Designing a nanobody against the ribosomal silencing factor RsfS

The starting design is a nanobody that sits against the ribosomal silencing factor RsfS from Acidobacteriota, chiefly through its CDR2 loop. A computed assessment of modelled structures, rather than any measurement, lies behind every contact and binding effect described here.

Target sequence: MTVTPEIELAVSAALDRKARQIVVLDLRGISNITDYFLICHGTSSRQVQAIADAIAERLSGSPHREARIEGYRQGEWVLMDFIDFVVHIFTGEKRSFFNLERLWGDAPRKPYEDDFNDRSPTASLSRRTASARRDE

Starting nanobody, numbered sequentially rather than by an antibody scheme: QVQLAESGGGLVQPGGSLRLSCSASGGIESIILQGWYRQAPGKQRELVASILLFSRHITNYADSVKGRFTISRDNVEKRVYLEMNNLKPEDTAVYYCNAGDSDGEYWGQGTQVTVSS

Predicted complex (target, then binder):
Amino acid sequence: MTVTPEIELAVSAALDRKARQIVVLDLRGISNITDYFLICHGTSSRQVQAIADAIAERLSGSPHREARIEGYRQGEWVLMDFIDFVVHIFTGEKRSFFNLERLWGDAPRKPYEDDFNDRSPTASLSRRTASARRDE
Amino acid sequence: QVQLAESGGGLVQPGGSLRLSCSASGGIESIILQGWYRQAPGKQRELVASILLFSRHITNYADSVKGRFTISRDNVEKRVYLEMNNLKPEDTAVYYCNAGDSDGEYWGQGTQVTVSS
Repeated sequence: MTVTPEIELAVSAALDRKARQIVVLDLRGISNITDYFLICHGTSSRQVQAIADAIAERLSGSPHREARIEGYRQGEWVLMDFIDFVVHIFTGEKRSFFNLERLWGDAPRKPYEDDFNDRSPTASLSRRTASARRDE
Repeated sequence: QVQLAESGGGLVQPGGSLRLSCSASGGIESIILQGWYRQAPGKQRELVASILLFSRHITNYADSVKGRFTISRDNVEKRVYLEMNNLKPEDTAVYYCNAGDSDGEYWGQGTQVTVSS
């Protein structure tokens, strides 16, 4: 699955703020309203806000830089609507409750590994990449 | 705690239309995600349509219902509807309303839709 350069920038910004379990869902052919979801979580409401801030800053000046942002103040589920993709930043608890990945379970997905602490990331990435090839 | 109730099911001829309604009762949590699922005899429950309830409502439809079914939300009454047009015998199932908020996921008891000559 191929994603856009703007989504790759958003993923990079999220990783810089240590976002967990980043996944992109390809909604093309499933939704007429947006092309992709980017889903990740933080370990606290403050980290969720920091991830949102980093994404907003990194995409400043892009043709799709103007996001409508909701849920920022509570920091439990922040939605950033860039029109052709939507970023969902949860706390881990809220991610499990809403389970958007199940609702769009027919969508092709691209997981991204986090490697914020150097714990042999190449070996870990290889194992996780092989696991992510299973159909869901 | 939130309880969901479906209404509007019934018997209809092929090519007909029905409108299902889902109401919520109990606790007033911010419901952010709602949807409709269906289960035909001998089959697993499947997604029919869902709606994310942010400032821009984002809808999702099963391929089998695209162009025939429409999910919508009345923001004042906080009711979710499923408009079903050009119904086919294959649409016969029990239809379930689903909702999610910060506390969990909720299901209705279901309403029967039967499409038969």

In CDR2, the binder's Leu52, Phe54 and Ile58 cover a largely hydrophobic patch that includes the target's Ile33, Phe37, Trp77, Leu79 and Trp104. The binder's Ser55 hydrogen-bonds to the target's Arg68 and Glu70, and the binder's Arg56 forms a salt bridge with the target's Asp81. CDR1 rests on the target's Trp77, Phe98 and Leu103, while CDR3 pairs its Glu105 with the target's Arg102. Each step makes substitutions in the template, the best nanobody so far.

1. What comes of changing isoleucine 32 to lysine? This CDR1 isoleucine lies against the target's Trp77 and Phe98. The variant is predicted to bind better and becomes the template. The lysine keeps only the Trp77 contact in this model. Its long hydrocarbon stem can lie along an aromatic ring, but the contacts do not explain the gain.

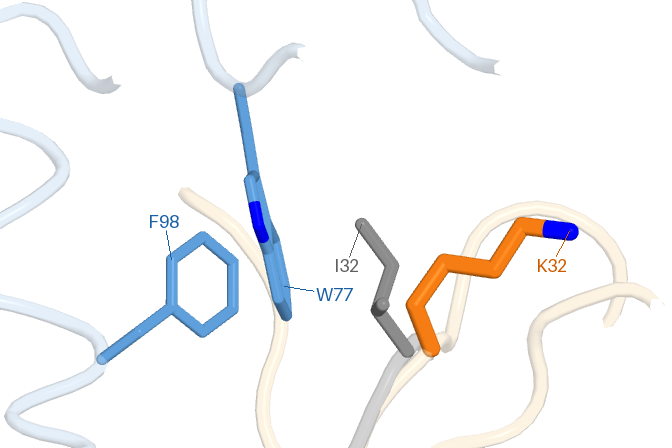
Isoleucine 32 to lysine beside the target's Trp77 and Phe98, with the old side chain gray, the new one orange and target residues blue. Each close-up shows one of several predicted models, with close polar atoms joined by dashes; the text goes by what most predictions agree on, which may be fewer bonds.

2. How does the design respond to changing phenylalanine 54 to leucine? The CDR2 ring rests on the target's Glu70, Trp77 and Leu79. A weaker binder is expected, so the template stays. Leucine touches the target's Leu79 and Val86, and although some packing appears elsewhere, the binder's Ser55 loses its hydrogen bonds to the target's Glu70. The broad ring probably seats the loop in a way that a branched side chain cannot.

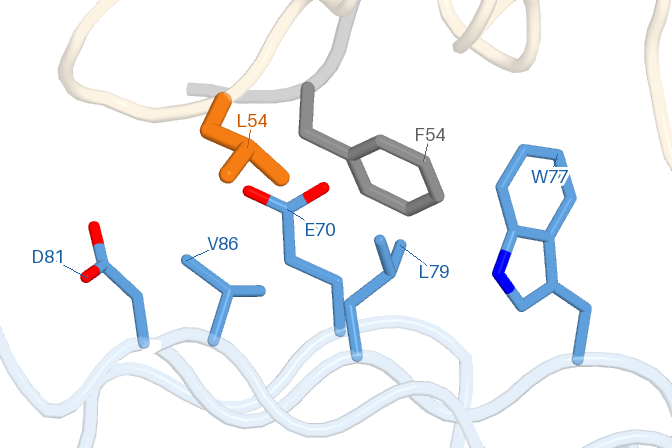
Phenylalanine 54 to leucine, with the target's Glu70, Trp77, Leu79, Asp81 and Val86.

3. What about phenylalanine 54 to glycine? The same ring, spanning the target's Glu70, Trp77 and Leu79, is replaced. This design is predicted to bind far worse and is dropped. The model cannot place it on the target reliably, which suggests that the ring is an anchor.

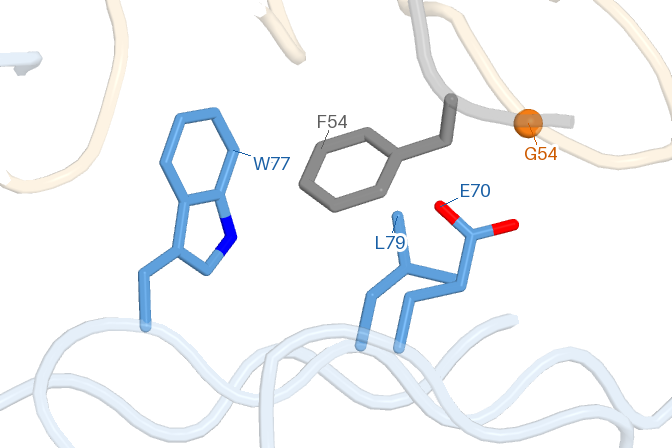
Phenylalanine 54 to glycine, with the target's Glu70, Trp77 and Leu79.

4. What is the effect of changing glycine 104 to glutamate? This CDR3 glycine only grazes the target's Phe97. Predicted affinity is about the same, and the template keeps glycine. Glutamate makes equally faint contact, so the position seems to lie at the margin of the interface.

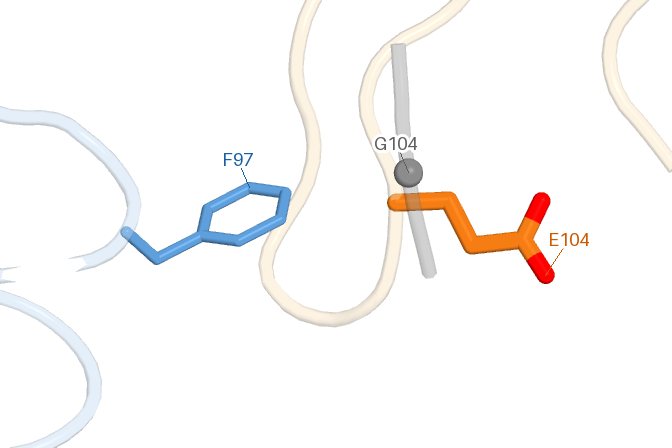
Glycine 104 to glutamate, near the target's Phe97.

5. What follows from changing serine 102 to glycine? The serine, also in CDR3, lies against the target's Lys94. The substitution is expected to enhance affinity and is carried forward. A backbone hydrogen bond now links the position to that lysine, and the binder's Asp103 gains a salt bridge to it. The loop may be settling differently against the target's helix.

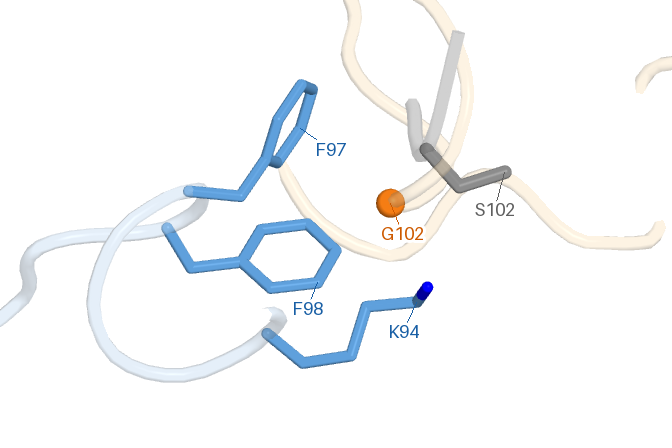
Serine 102 to glycine, with the target's Lys94, Phe97 and Phe98.

6. How does a change of aspartate 101 to glutamate fare? The CDR3 aspartate brushes the target's Phe97 and Phe98. By the model, the variant is far less likely to bind, and it is set aside. Glutamate skims Phe97 alone, and the salt bridge from the binder's Asp103 to the target's Lys94 disappears. Since the charge is unchanged, the extra length may be disturbing the shape of the loop.

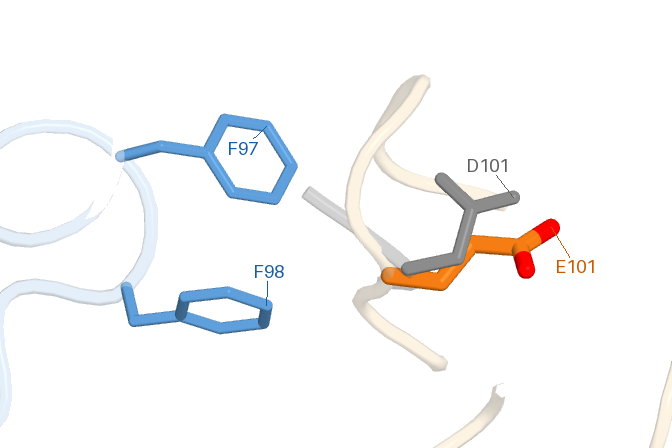
Aspartate 101 to glutamate, with the target's Phe97 and Phe98.

7. What happens when glycine 100 to tyrosine is paired with glycine 102 to aspartate? The first glycine hardly reaches the target's Phe97 and Phe98, while the second has the backbone hydrogen bond to the target's Lys94. The pair is expected to reduce affinity, and neither is kept. Tyrosine lies against both rings and the hydrogen bond survives, but the binder's Leu33 leaves the target's Phe98 and the binder's Asp103 loses its salt bridge. Those losses may outweigh the new packing, though neither substitution can be blamed alone.

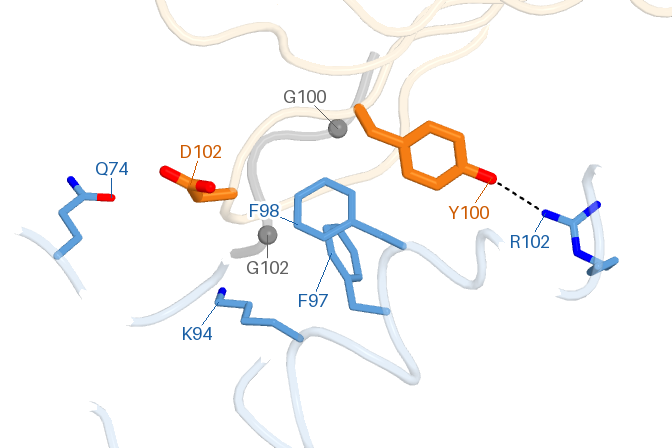
Glycine 100 to tyrosine and glycine 102 to aspartate, with the target's Gln74, Lys94, Phe97, Phe98 and Arg102.

8. What does changing glycine 102 to alanine do? The glycine meets the target's Lys94 through a backbone hydrogen bond. The result is expected to be a much weaker binder, so glycine stays. Alanine touches the lysine without that bond, the binder's Asp103 loses its salt bridge, and the binder's Leu33 parts from the target's Phe98. Losing both polar links to the lysine, with little in return, plausibly accounts for the large drop.

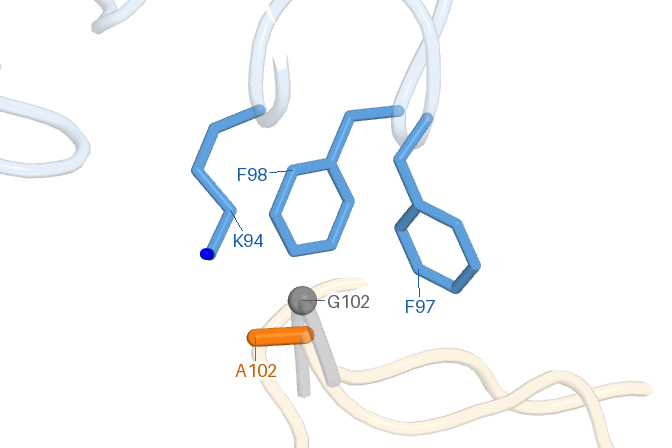
Glycine 102 to alanine, with the target's Lys94, Phe97 and Phe98.

9. And glycine 102 to tryptophan? The starting contact is again the backbone hydrogen bond to the target's Lys94. Predicted binding is worse, and the template is unchanged. Tryptophan keeps the bond and spreads over the target's Glu76, Trp77, Lys94 and Phe98, while the salt bridge from the binder's Asp103 goes. The extra contact apparently does not repay the cost of fitting in so large a ring.

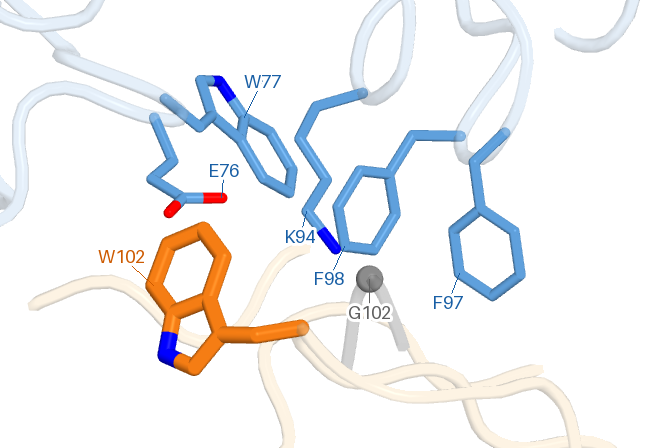
Glycine 102 to tryptophan, with the target's Glu76, Trp77, Lys94, Phe97 and Phe98.

10. What results from changing leucine 52 to phenylalanine? This CDR2 leucine sits among the target's Phe37, Trp77 and Trp104. The substitution is expected to reduce affinity sharply and is not adopted. The new ring still meets the target's Phe37 and Trp104 and reaches its His88 and Leu100, but it misses Trp77. A rigid, larger side chain probably fits this aromatic hollow poorly, even though it is hydrophobic.

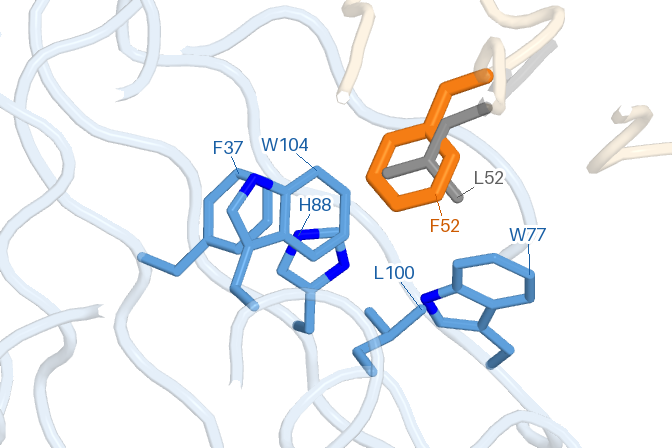
Leucine 52 to phenylalanine, among the target's Phe37, Trp77, His88, Leu100 and Trp104.

11. Where does changing glycine 100 to lysine lead? The glycine makes only faint contact with the target's Phe97 and Phe98. The model makes this variant more likely to bind, and it becomes the template. Lysine lies along both rings and hydrogen-bonds to the backbone of the target's Phe97. A flexible hydrocarbon stem with a polar tip seems well suited to a site that offers both aromatic surface and a backbone carbonyl.

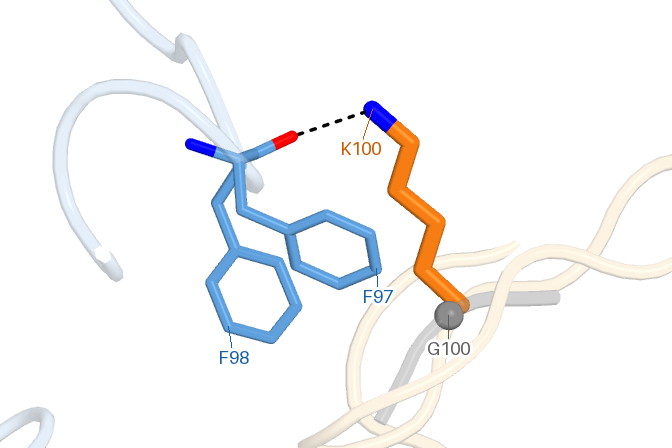
Glycine 100 to lysine, with the target's Phe97 and Phe98.

12. How do leucine 52 to alanine and aspartate 101 to tyrosine fare together? The leucine contacts the target's Phe37, Trp77 and Trp104, and the aspartate skims its Phe97 and Phe98. The design is predicted to bind worse and is discarded. Alanine scarcely reaches Trp77, and tyrosine finds no lasting contact. The binder's Ile58 and Glu105 also lose touch with the target's Trp104 and Phe97, respectively. An underfilled hollow is a likely cause, but the two effects cannot be separated.

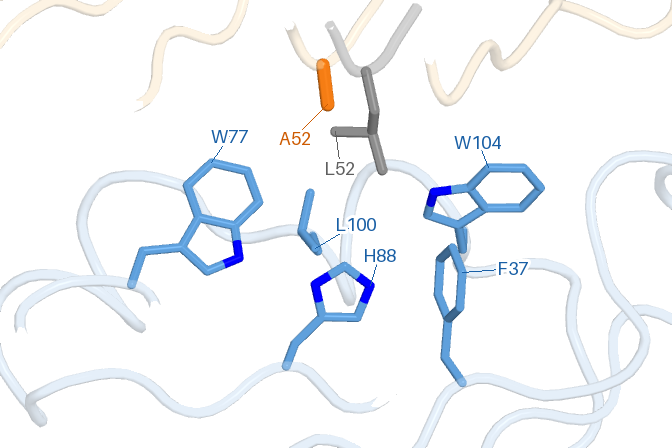
Leucine 52 to alanine, among the target's Phe37, Trp77, His88, Leu100 and Trp104.

13. What of leucine 52 to glycine with glutamate 105 to leucine? The leucine occupies the same aromatic hollow, and in this template the CDR3 glutamate rests on the target's Phe97. A far weaker binder is expected, so both original residues stay. No dependable bound arrangement emerges. Emptying the hollow would fit the other results at position 52, although the second substitution may contribute.

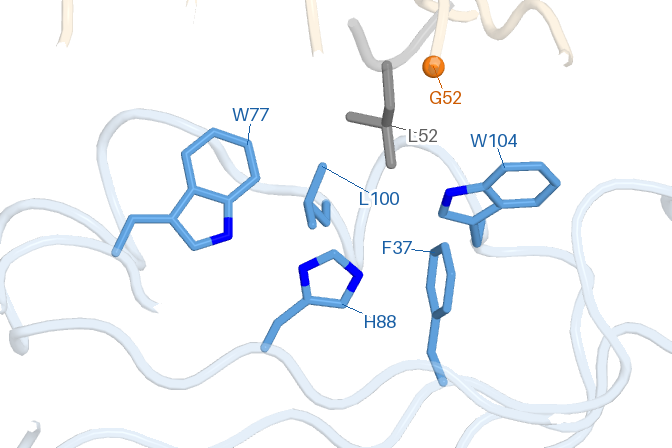
Leucine 52 to glycine, among the target's Phe37, Trp77, His88, Leu100 and Trp104.

14. What comes of combining glutamine 34 to valine with glycine 102 to leucine? The CDR1 glutamine has no consistent contact with the target, and the glycine has its backbone hydrogen bond to the target's Lys94. Together they are expected to enhance affinity, and both enter the template. Valine also makes no regular contact, while leucine keeps the bond and leans on the target's Phe98. The binder's Leu52 gains the target's Leu100, but the binder's Leu47 leaves the target's Leu103, and the binder's Lys66 and Asp103 lose their salt bridges. The Asp103 bridge is therefore dispensable in this setting. The new packing may compensate, or valine may act from within the nanobody.

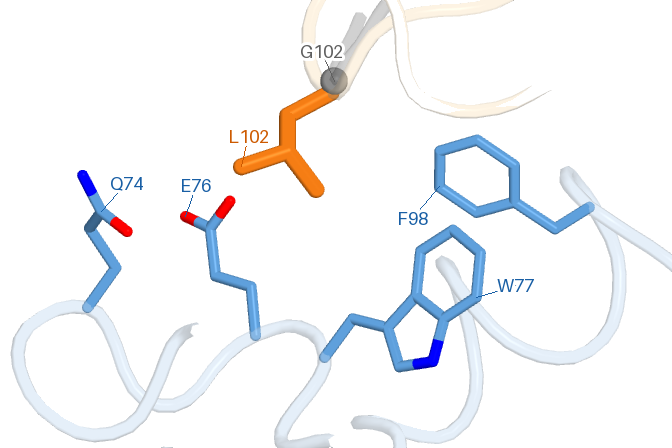
Glycine 102 to leucine, with the target's Gln74, Glu76, Trp77 and Phe98.

15. How does the template respond to serine 50 to leucine plus serine 55 to glycine? Both lie in CDR2, where the first just brushes the target's Leu103, and the second touches its Arg68 and hydrogen-bonds to its Glu70. The variant is expected to be a stronger binder and takes over as the template. Leucine covers the target's Leu103 and Trp104, while glycine only grazes its Glu70 and Leu79. The binder's Phe54 regains the target's Trp77, and the framework's Asn60 and Lys66 form a hydrogen bond and a salt bridge with the target's Asp106. The binder's Leu33 and Leu52 shed some packing. The loop may be reseating as a whole, and the credit cannot be divided between the substitutions.

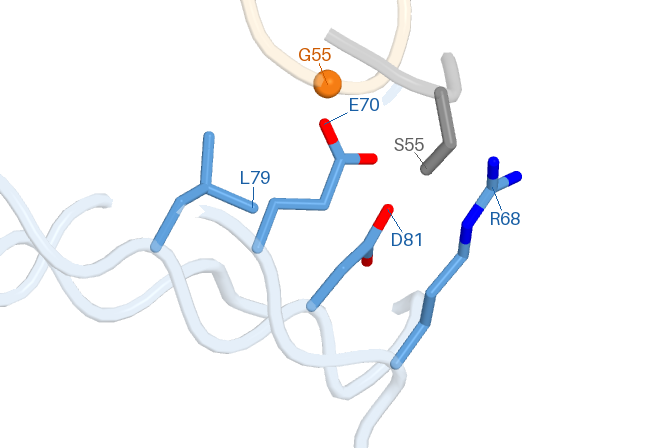
Serine 55 to glycine, with the target's Arg68, Glu70, Leu79 and Asp81.

16. What does changing leucine 50 to histidine do? The leucine lies against the target's Leu103 and Trp104. The variant is predicted to bind about as well, and leucine is retained. Histidine touches the same two residues, so a polar ring seems able to cover this surface too.

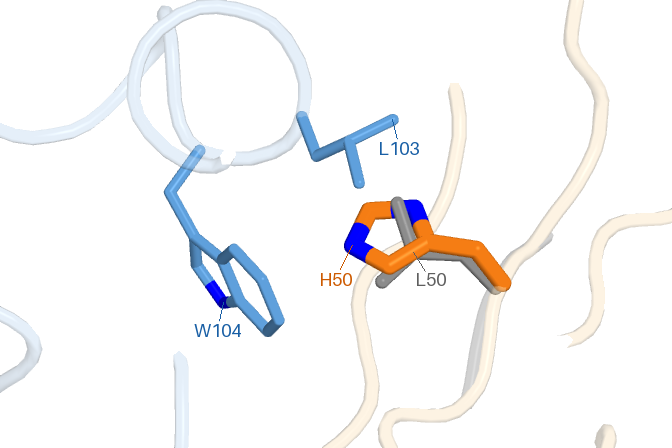
Leucine 50 to histidine, with the target's Leu103 and Trp104.

17. How about leucine 50 to asparagine? The leucine's partners are again the target's Leu103 and Trp104. Expected affinity hardly moves, and the template stands. Asparagine touches only Leu103, which suggests that this position needs neither a strongly hydrophobic side chain nor contact with the tryptophan.

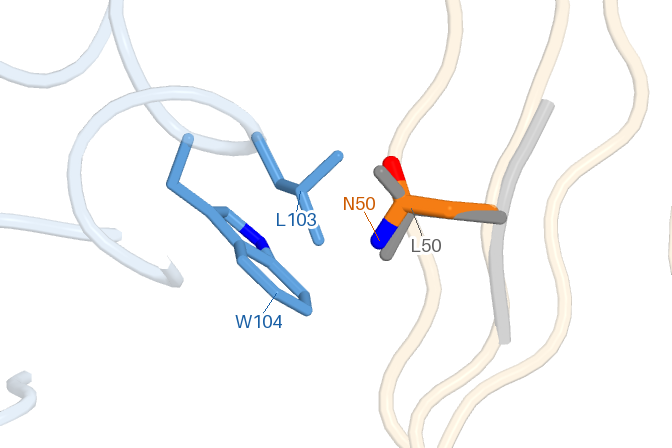
Leucine 50 to asparagine, with the target's Leu103 and Trp104.

The best design overall is the template from step 15, which carries Lys32, Val34, Leu50, Gly55, Lys100 and Leu102. It is predicted to bind far better than the starting nanobody, and its interface is modelled with confidence.

Final sequence: QVQLAESGGGLVQPGGSLRLSCSASGGIESIKLVGWYRQAPGKQRELVALILLFGRHITNYADSVKGRFTISRDNVEKRVYLEMNNLKPEDTAVYYCNAKDLDGEYWGQGTQVTVSS

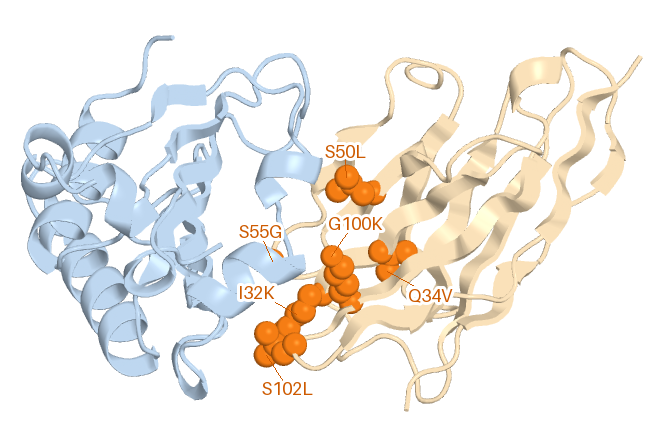
The whole final complex, with the target pale blue, the binder pale orange and the side chains that differ from the start as orange spheres.

The predictions favor a binder that anchors CDR2 on the hydrophobic surface around the target's Trp77, with an aromatic ring at binder position 54 and a medium-sized aliphatic side chain, leucine, at 52. Binder position 50 is more forgiving and accepts leucine, histidine or asparagine alongside glycine at 55. Around this core, the binder's Arg56 pairs with the target's Asp81, the binder's Leu33 and Ile58 add packing, and the framework's Asn60 and Lys66 engage the target's Asp106, though no step varies these positions.

Near the target's Phe97 and Phe98, the predictions favor long, flexible lysines at binder positions 32 and 100. They also favor a backbone hydrogen bond from binder position 102 to the target's Lys94, made with glycine or, in the company of valine at 34, with leucine. The choices they disfavor in the binder are a smaller residue at 54, phenylalanine at 52, glutamate in place of aspartate at 101, and alanine or tryptophan at 102. Very small residues at 52 also look unfavorable, although they appear only in paired substitutions.